Student: Which surface of the target, small ribosomal subunit protein bS6 from the Terrabacteria group, does this nanobody cover?

Target sequence: MRQYELMCILNPDLEESRIDEIVNRFQEIVRNNGGEVQGVDKWGKKRLAYPIKRFHDGYYVVMNFTGNNELLKELDRIAKITEENLRHIIVRRD

Starting nanobody: QVQLQESGGGLVQAGGSLRLSCAASGRTFGLFDMGWFRQAPGKEREFVTAIFLANGDTNYADSVKGRFTISRDNAKNTAYLQMNSLKPEDTAVYYCAGLSRSPRRPRHIDIYWGQGTQVTVSS

Backbone model:
């Protein structure tokens, strides 16, 4: 088990309730695949350095968690098919 | 701290091609985007293109679509910009840029800039 950070940039026009649903789904993937959510930090809307899919802002969320390679593959897969997710990265932190 | 080193600029005739490189060094583990901006004399620096390092997704300014191609070599921490069908209006200083998650400043994305390389397209 290693420590990781997921940073997502979500569609900035989403209702807060939809943002919470997406973030909760990511947390459930971590827990259901043997990991532990260590924290979630919703930064809110920020101006992008360049447009992504014609959005000039994005809603940033950072989740810190523990997991293994199989958990990362599943989290990455779900993030990729989440339409409201404009970008995400997973970085090892330990 | 990330350092960006550009190369490949120069003088070229309209319709010609150039290839720019940008090598990243230093604390690159948090680097997630690389790309280019450009600045013509008396104008604001403008976005040209970027590549998302994790999966290779690209963005292009409308003015360069179909003519410019960005690529990456993650093993070398290097991005490349192939510029084809160059026009006099592409003349500018081209700056490599990199976006990184900063652990020192909460809720902050760091942007790093190269020194710039001149591209001059003569008619």
């Amino acid at each position: 088990m290693r420590q990781y950070e997921l940073m997502c940039i979500l569609n900035p026009d989403l209702e807060e309730s939809r943002i919470d649903e997406i973030v909760n789904r990511f947390q459930e993937i971590v827990r259901n695949n043997g990991g532990e959510v260590q924290g979630v930090d919703k930064w809110g809307k920020k101006r992008l350095a360049y447009p992504i899919k014609r959005f000039h802002d994005g809603y940033y969320v950072v989740m810190n968690f523990t997991g293994n390679n199989e958990l990362l593959k599943e989290l990455d897969r779900i993030a990729k098919i989440t339409e409201e997710n404009l970008r995400h990265i997973i970085v090892r932190r330990d | 701290q990330v350092q960006l080193q550009e190369s490949g600029g120069g003088l070229v005739q309209a319709g010609g091609s150039l290839r720019l490189s940008c090598a990243a060094s230093g604390r690159t583990f948090g680097l997630f985007d690389m790309g280019w901006f450009r600045q013509a004399p008396g104008k604001e620096r403008e976005f040209v293109t970027a590549i998302f390092l994790a999966n290779g997704d690209t963005n292009y300014a409308d003015s360069v679509k179909g003519r410019f191609t960005i690529s990456r070599d993650n093993a070398k921490n290097t991005a490349y910009l192939q510029m084809n069908s160059l026009k006099p209006e592409d003349t500018a200083v081209y700056y490599c840029a990199g976006l990184s998650r900063s652990p020192r400043r909460p809720r902050h994305i760091d942007i790093y800039w190269g020194q710039g390389t001149q591209v001059t397209v003569s008619s």

Tutor: Mainly a face of β-strands and an adjoining loop, with exposed hydrophobic side chains among charged ones. Numbering runs sequentially along each chain, without an antibody scheme. All the complexes are models, and the binding outcomes drawn from them are predictions, not measurements.

Student: What does Ile109Phe do in the binder's CDR3?

Tutor: It lowers predicted affinity. Both side chains rest against the target's Met7, Trp43 and Tyr60, so the contacts don't explain the loss. Perhaps a rigid ring fits this hydrophobic patch less well.

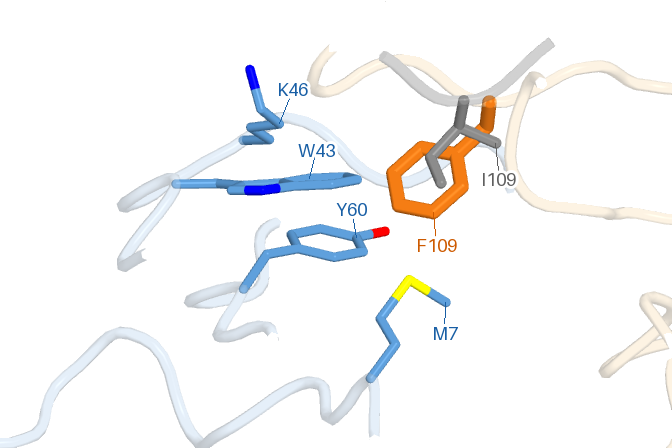
Ile109Phe beside target Met7, Trp43, Lys46 and Tyr60, with the old side chain gray, the new one orange and target residues blue. Dashes in these pictures mark polar contacts in a single prediction; only those that persist from model to model count as bonds in the text.

Student: And Asp33Ser + Asn59Tyr, in CDR1 and CDR2?

Tutor: The calculation rates the pair about level with the start, which remains the incumbent, our best design so far. Ser33 gives up aspartate's salt bridge to target Arg87 and its hydrogen bond and packing with target Tyr50. Tyr59 trades a hydrogen bond to the target's Pro51 backbone for packing on Arg87, and binder Phe32 leaves target Ile89. Gains and losses may cancel.

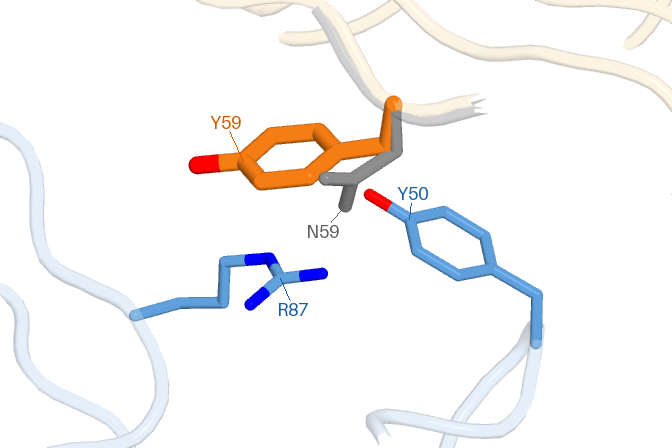
Asn59Tyr near target Tyr50 and Arg87, with the old binder laid onto the new pose.

Student: What about Phe52Ile in CDR2?

Tutor: That is a better predicted binder and becomes the incumbent. Isoleucine lies against the target's Arg87 and Ile89, just as phenylalanine does. With the partners unchanged, I can only infer that the smaller, branched side chain sits more comfortably.

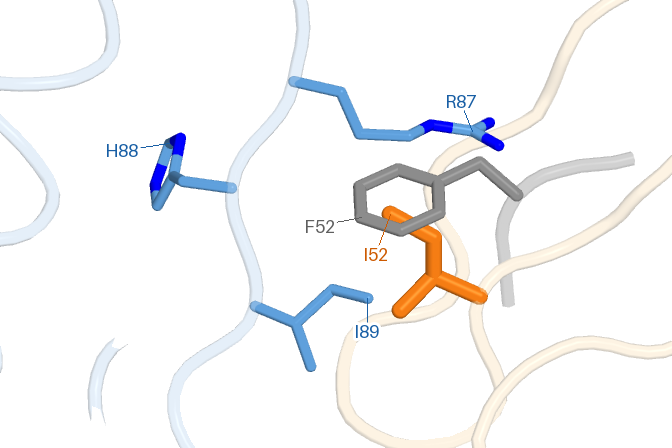
Phe52Ile with target Arg87, His88 and Ile89.

Student: How does Ala50Tyr fare in the same loop?

Tutor: It is disfavored by the calculation. Either residue touches the target's own Tyr50, and with the mutation binder Leu99 gains contact there. But binder Asp33 and Asn59 stop packing on that ring, and Asn59 loses its hydrogen bond to the target's Pro51 backbone. The added bulk seems to crowd its neighbors.

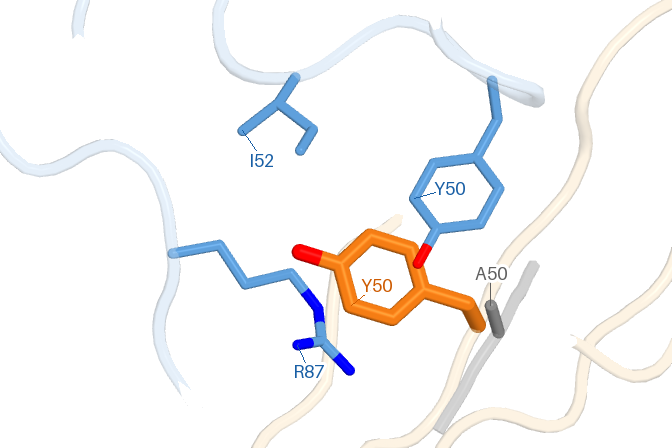
Binder mutation Ala50Tyr among the target's Tyr50, Ile52 and Arg87.

Student: What happens with Asn59Ser?

Tutor: Predicted affinity is about the same, so the incumbent stays. Asparagine packs on target Tyr50 and hydrogen-bonds to the Pro51 backbone, whereas serine hydrogen-bonds to target Arg87. It looks like an even exchange.

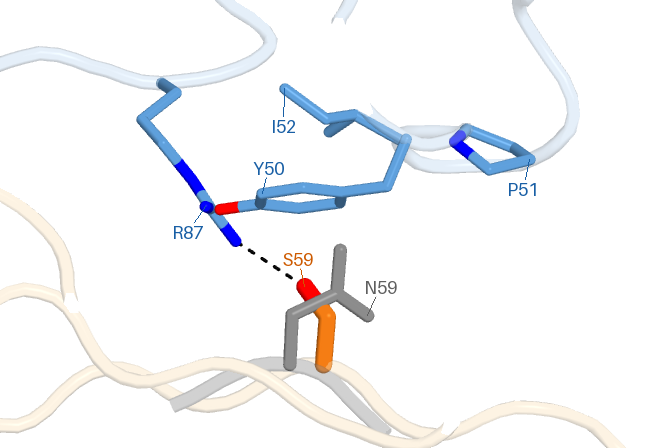
Asn59Ser with the target's Tyr50, Pro51, Ile52 and Arg87.

Student: And Arg107Gly, in CDR3?

Tutor: It is predicted to be very harmful. Arginine forms a salt bridge with target Asp41, lies against Trp43 and hydrogen-bonds through the backbone to Lys46. Glycine only grazes Trp43. The pose shifts, and binder Ile52, Asn59 and Arg101 lose packing too, suggesting that this arginine helps position the whole nanobody.

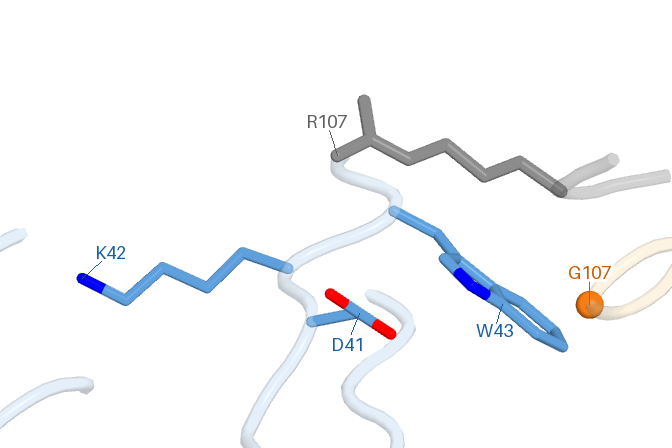
Arg107Gly near target Asp41, Lys42 and Trp43.

Student: What does Arg107Met give?

Tutor: A poorer predicted binder, though the drop is smaller than with glycine. Methionine keeps the Trp43 packing and the backbone bond to Lys46, but touches Asp41 without a salt bridge. A long side chain apparently does part of the job, and positive charge adds to it.

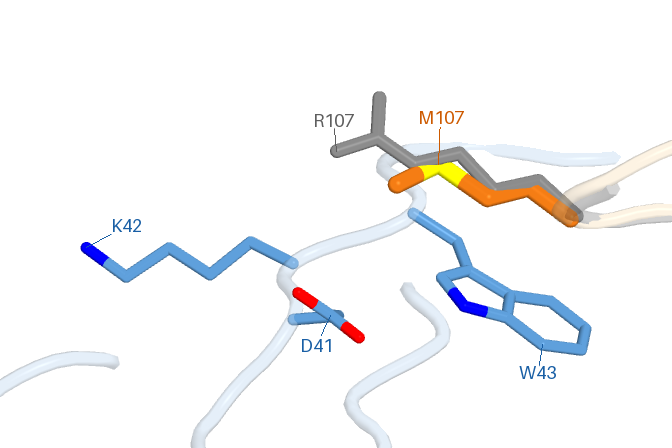
Arg107Met near target Asp41, Lys42 and Trp43.

Student: How about Asp57Ala in CDR2?

Tutor: It is predicted to be harmless, but brings no gain and isn't kept. Aspartate only brushes the target's Lys80 and Arg87 here, and alanine has no lasting contact, so little is at stake.

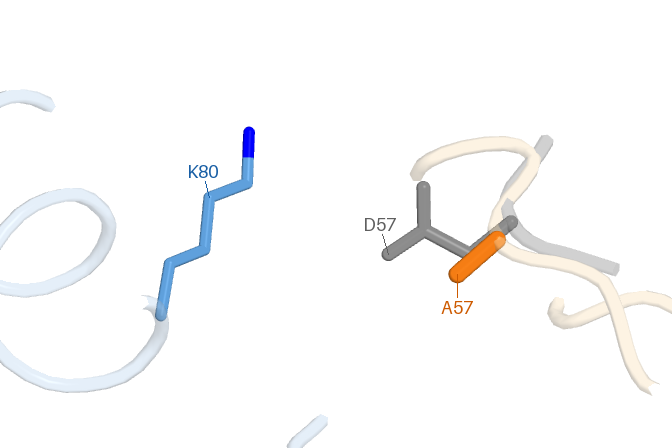
Asp57Ala near target Lys80.

Student: What comes of Ala54Gly + Arg101Ala, in CDR2 and CDR3?

Tutor: Predicted affinity is much lower. Ala54 has only a faint contact with target Ile90 to lose. Arg101, despite lying near the like-charged target Arg93, makes a salt bridge with Glu5 and packs on Trp43, and alanine does neither. Binder Ile52 also leaves target Ile89, and Asn59 loses its bond to Pro51. Losing the arginine is the likelier cause, but this trial can't separate the mutations.

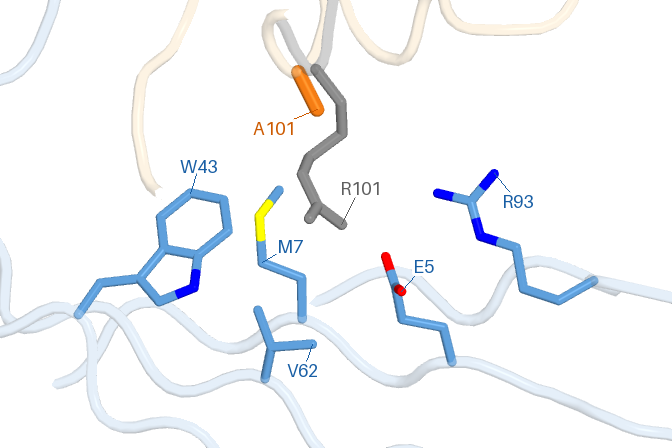
Arg101Ala with target Glu5, Met7, Trp43, Val62 and Arg93.

Student: And Ala50Tyr + Ile52Lys, both in CDR2?

Tutor: The calculation strongly disfavors them. No reliable binding arrangement emerges, so new contacts can't be described. In the incumbent, these positions touch target Tyr50, Arg87 and Ile89. Ala50Tyr alone costs less, so lysine probably adds harm, perhaps by bringing positive charge next to Arg87 and hydrophobic Ile89.

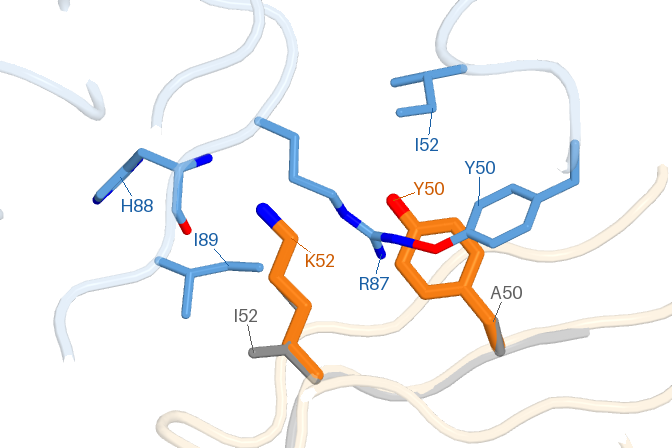
Binder mutations Ile52Lys + Ala50Tyr, laid onto the earlier design's pose, with the target's Tyr50, Ile52, Arg87, His88 and Ile89.

Student: What does Thr58Gln do in CDR2?

Tutor: It leaves predicted affinity essentially unchanged, and the incumbent stands. Threonine scarcely reaches target Arg87 and glutamine finds no regular partner, as suits a position at the interface's edge.

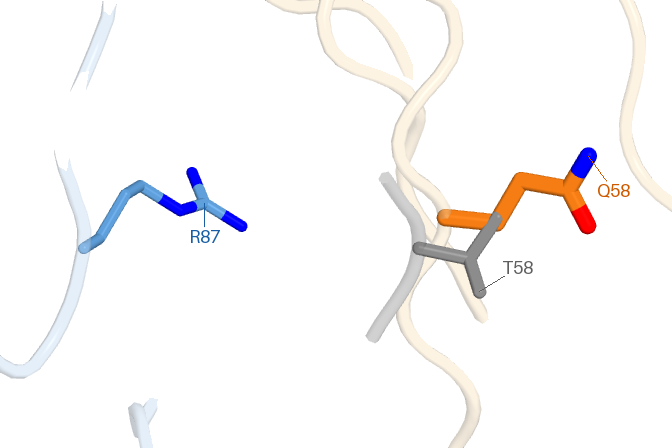
Thr58Gln near target Arg87.

Student: How does Asp33Glu fare?

Tutor: It is favored by the calculation and joins Ile52 in a new incumbent. Glutamate keeps the hydrogen bond and packing with target Tyr50 and the salt bridge with Arg87, while binder Asn59 loses its bond to Pro51. No new contact explains the gain, though the extra methylene may let the carboxylate meet its partners at a better angle.

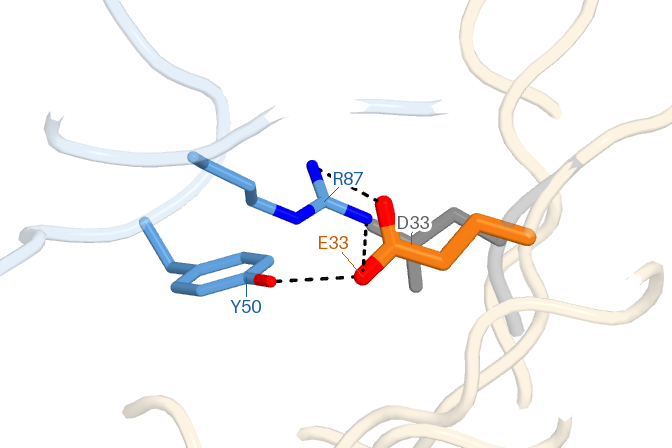
Asp33Glu with target Tyr50 and Arg87.

Student: And Ile109Met?

Tutor: That makes a poorer predicted binder. Isoleucine touches target Met7 and Trp43 in this incumbent, while methionine keeps only Trp43. Taken with phenylalanine's result, this suggests the patch prefers a compact, branched shape, and hydrophobicity alone is not enough.

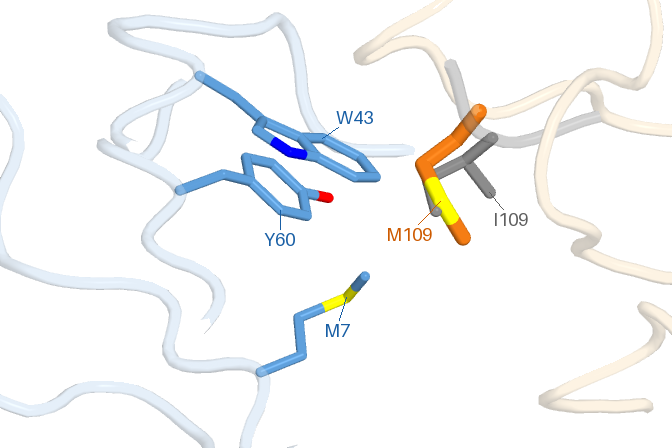
Ile109Met with target Met7, Trp43 and Tyr60.

Student: What about Arg107Gly, now on the Glu33 incumbent?

Tutor: It is again predicted to be harmful, though less severely. The backbone bond to target Lys46 survives, since it needs no side chain. The Asp41 salt bridge and Trp43 packing disappear, and binder Ile109 loses touch with target Met7.

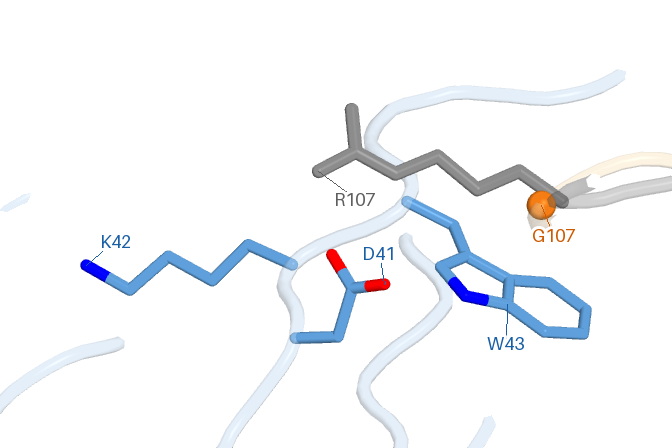
Arg107Gly on the Glu33 design, near target Asp41, Lys42 and Trp43.

Student: What happens with Asn59Ser + Leu99Phe, in CDR2 and CDR3?

Tutor: Predicted affinity is higher, and both are carried forward. Position 59 switches its hydrogen bond from target Tyr50 to Arg87. Leu99 packs only on target Ala49 in the previous incumbent, whereas Phe99 covers Ala49 and Tyr50. Asn59Ser alone is neutral on an earlier design, which hints that the aromatic packing matters, but Leu99Phe is not tried alone.

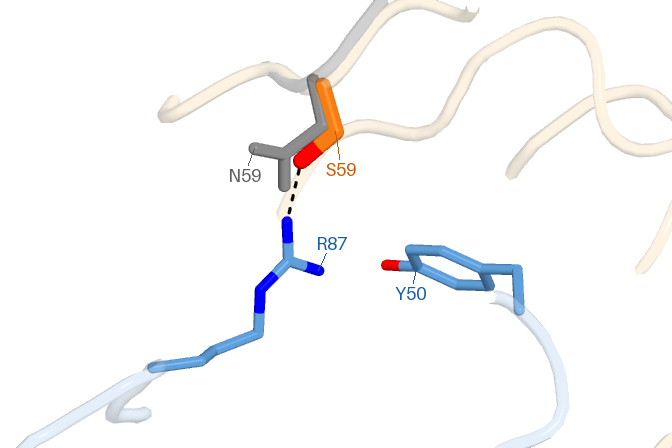
Asn59Ser with target Tyr50 and Arg87.

Student: What does Glu33Ser do?

Tutor: The calculation disfavors it. Serine loses the salt bridge to target Arg87 and the hydrogen bond to Tyr50, which it hardly reaches. Binder Ser59 gains packing on that ring, but framework Phe37 loses it. The acid appears useful, and in the earlier neutral trial with Ser33, Tyr59 may be compensating for its absence.

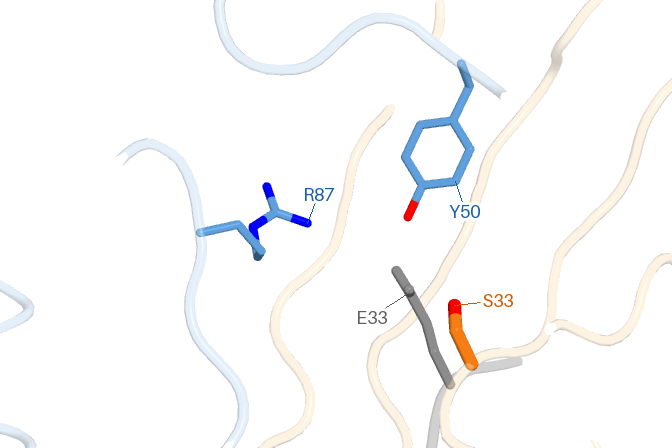
Glu33Ser with target Tyr50 and Arg87.

Student: And Glu33Asp + Asp57Arg?

Tutor: Together they give a far poorer predicted binder. Asp33 retains the bonds to target Tyr50 and Arg87. Asp57 forms a salt bridge with target Lys80 in this incumbent, while arginine has no stable partner and may be repelled. Binder Phe37 and Ile52 also lose packing on target Tyr50 and Ile89, respectively. Aspartate already trails glutamate at 33 in an earlier trial, so both mutations may contribute.

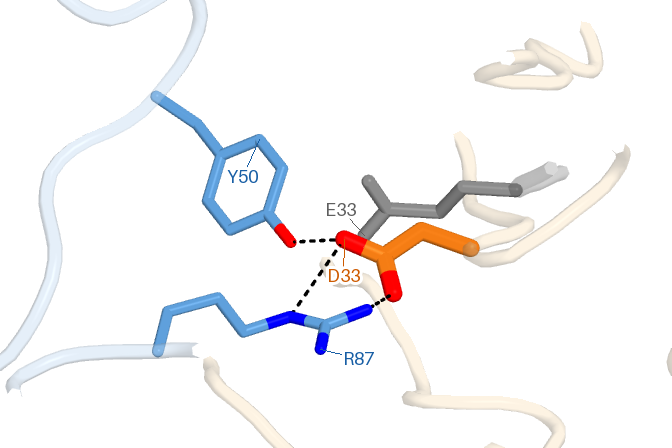
Glu33Asp with target Tyr50 and Arg87.

Student: Which design comes out best overall?

Tutor: The one carrying Asp33Glu + Phe52Ile + Asn59Ser + Leu99Phe. Its predicted affinity is much higher than the start's, and its interface is modeled with confidence.

Final nanobody: QVQLQESGGGLVQAGGSLRLSCAASGRTFGLFEMGWFRQAPGKEREFVTAIILANGDTSYADSVKGRFTISRDNAKNTAYLQMNSLKPEDTAVYYCAGFSRSPRRPRHIDIYWGQGTQVTVSS

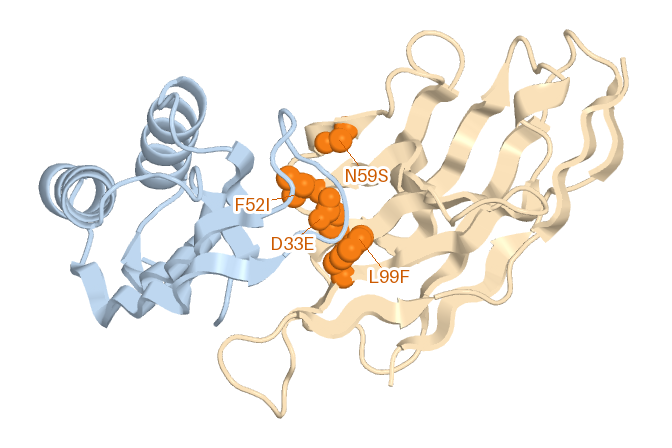
The whole final complex, with the target pale blue, the binder pale orange and side chains that differ from the start as orange spheres.

Student: So what does this target want from a binder?

Tutor: The predictions favor well-fitted hydrophobic side chains flanked by complementary charges. At the target's Met7, Trp43 and Tyr60, they prefer branched isoleucine at binder position 109. Binder Arg107 and Arg101 each rest on Trp43 and pair with a target acid, Asp41 and Glu5 respectively, with firmer evidence for Arg107.

Around target Tyr50, the favored design has a small residue at binder position 50, phenylalanines at 37, 47 and 99, and Glu33, which also pairs with target Arg87. Binder Ile52 suits Arg87 and Ile89, with Phe32 also on Ile89 and Ser59 bonding to Arg87. Binder positions 58 and 59 tolerate the single mutations tried, as does 57 with alanine.

The predictions argue against bulk at binder position 50, phenylalanine or methionine at 109, and stripping the charge from 107 or, on its own, from 33. More tentatively, since these come from paired mutations, they discourage removing Arg101 or placing positive charge at 52 or 57, near the target's Arg87 and Lys80.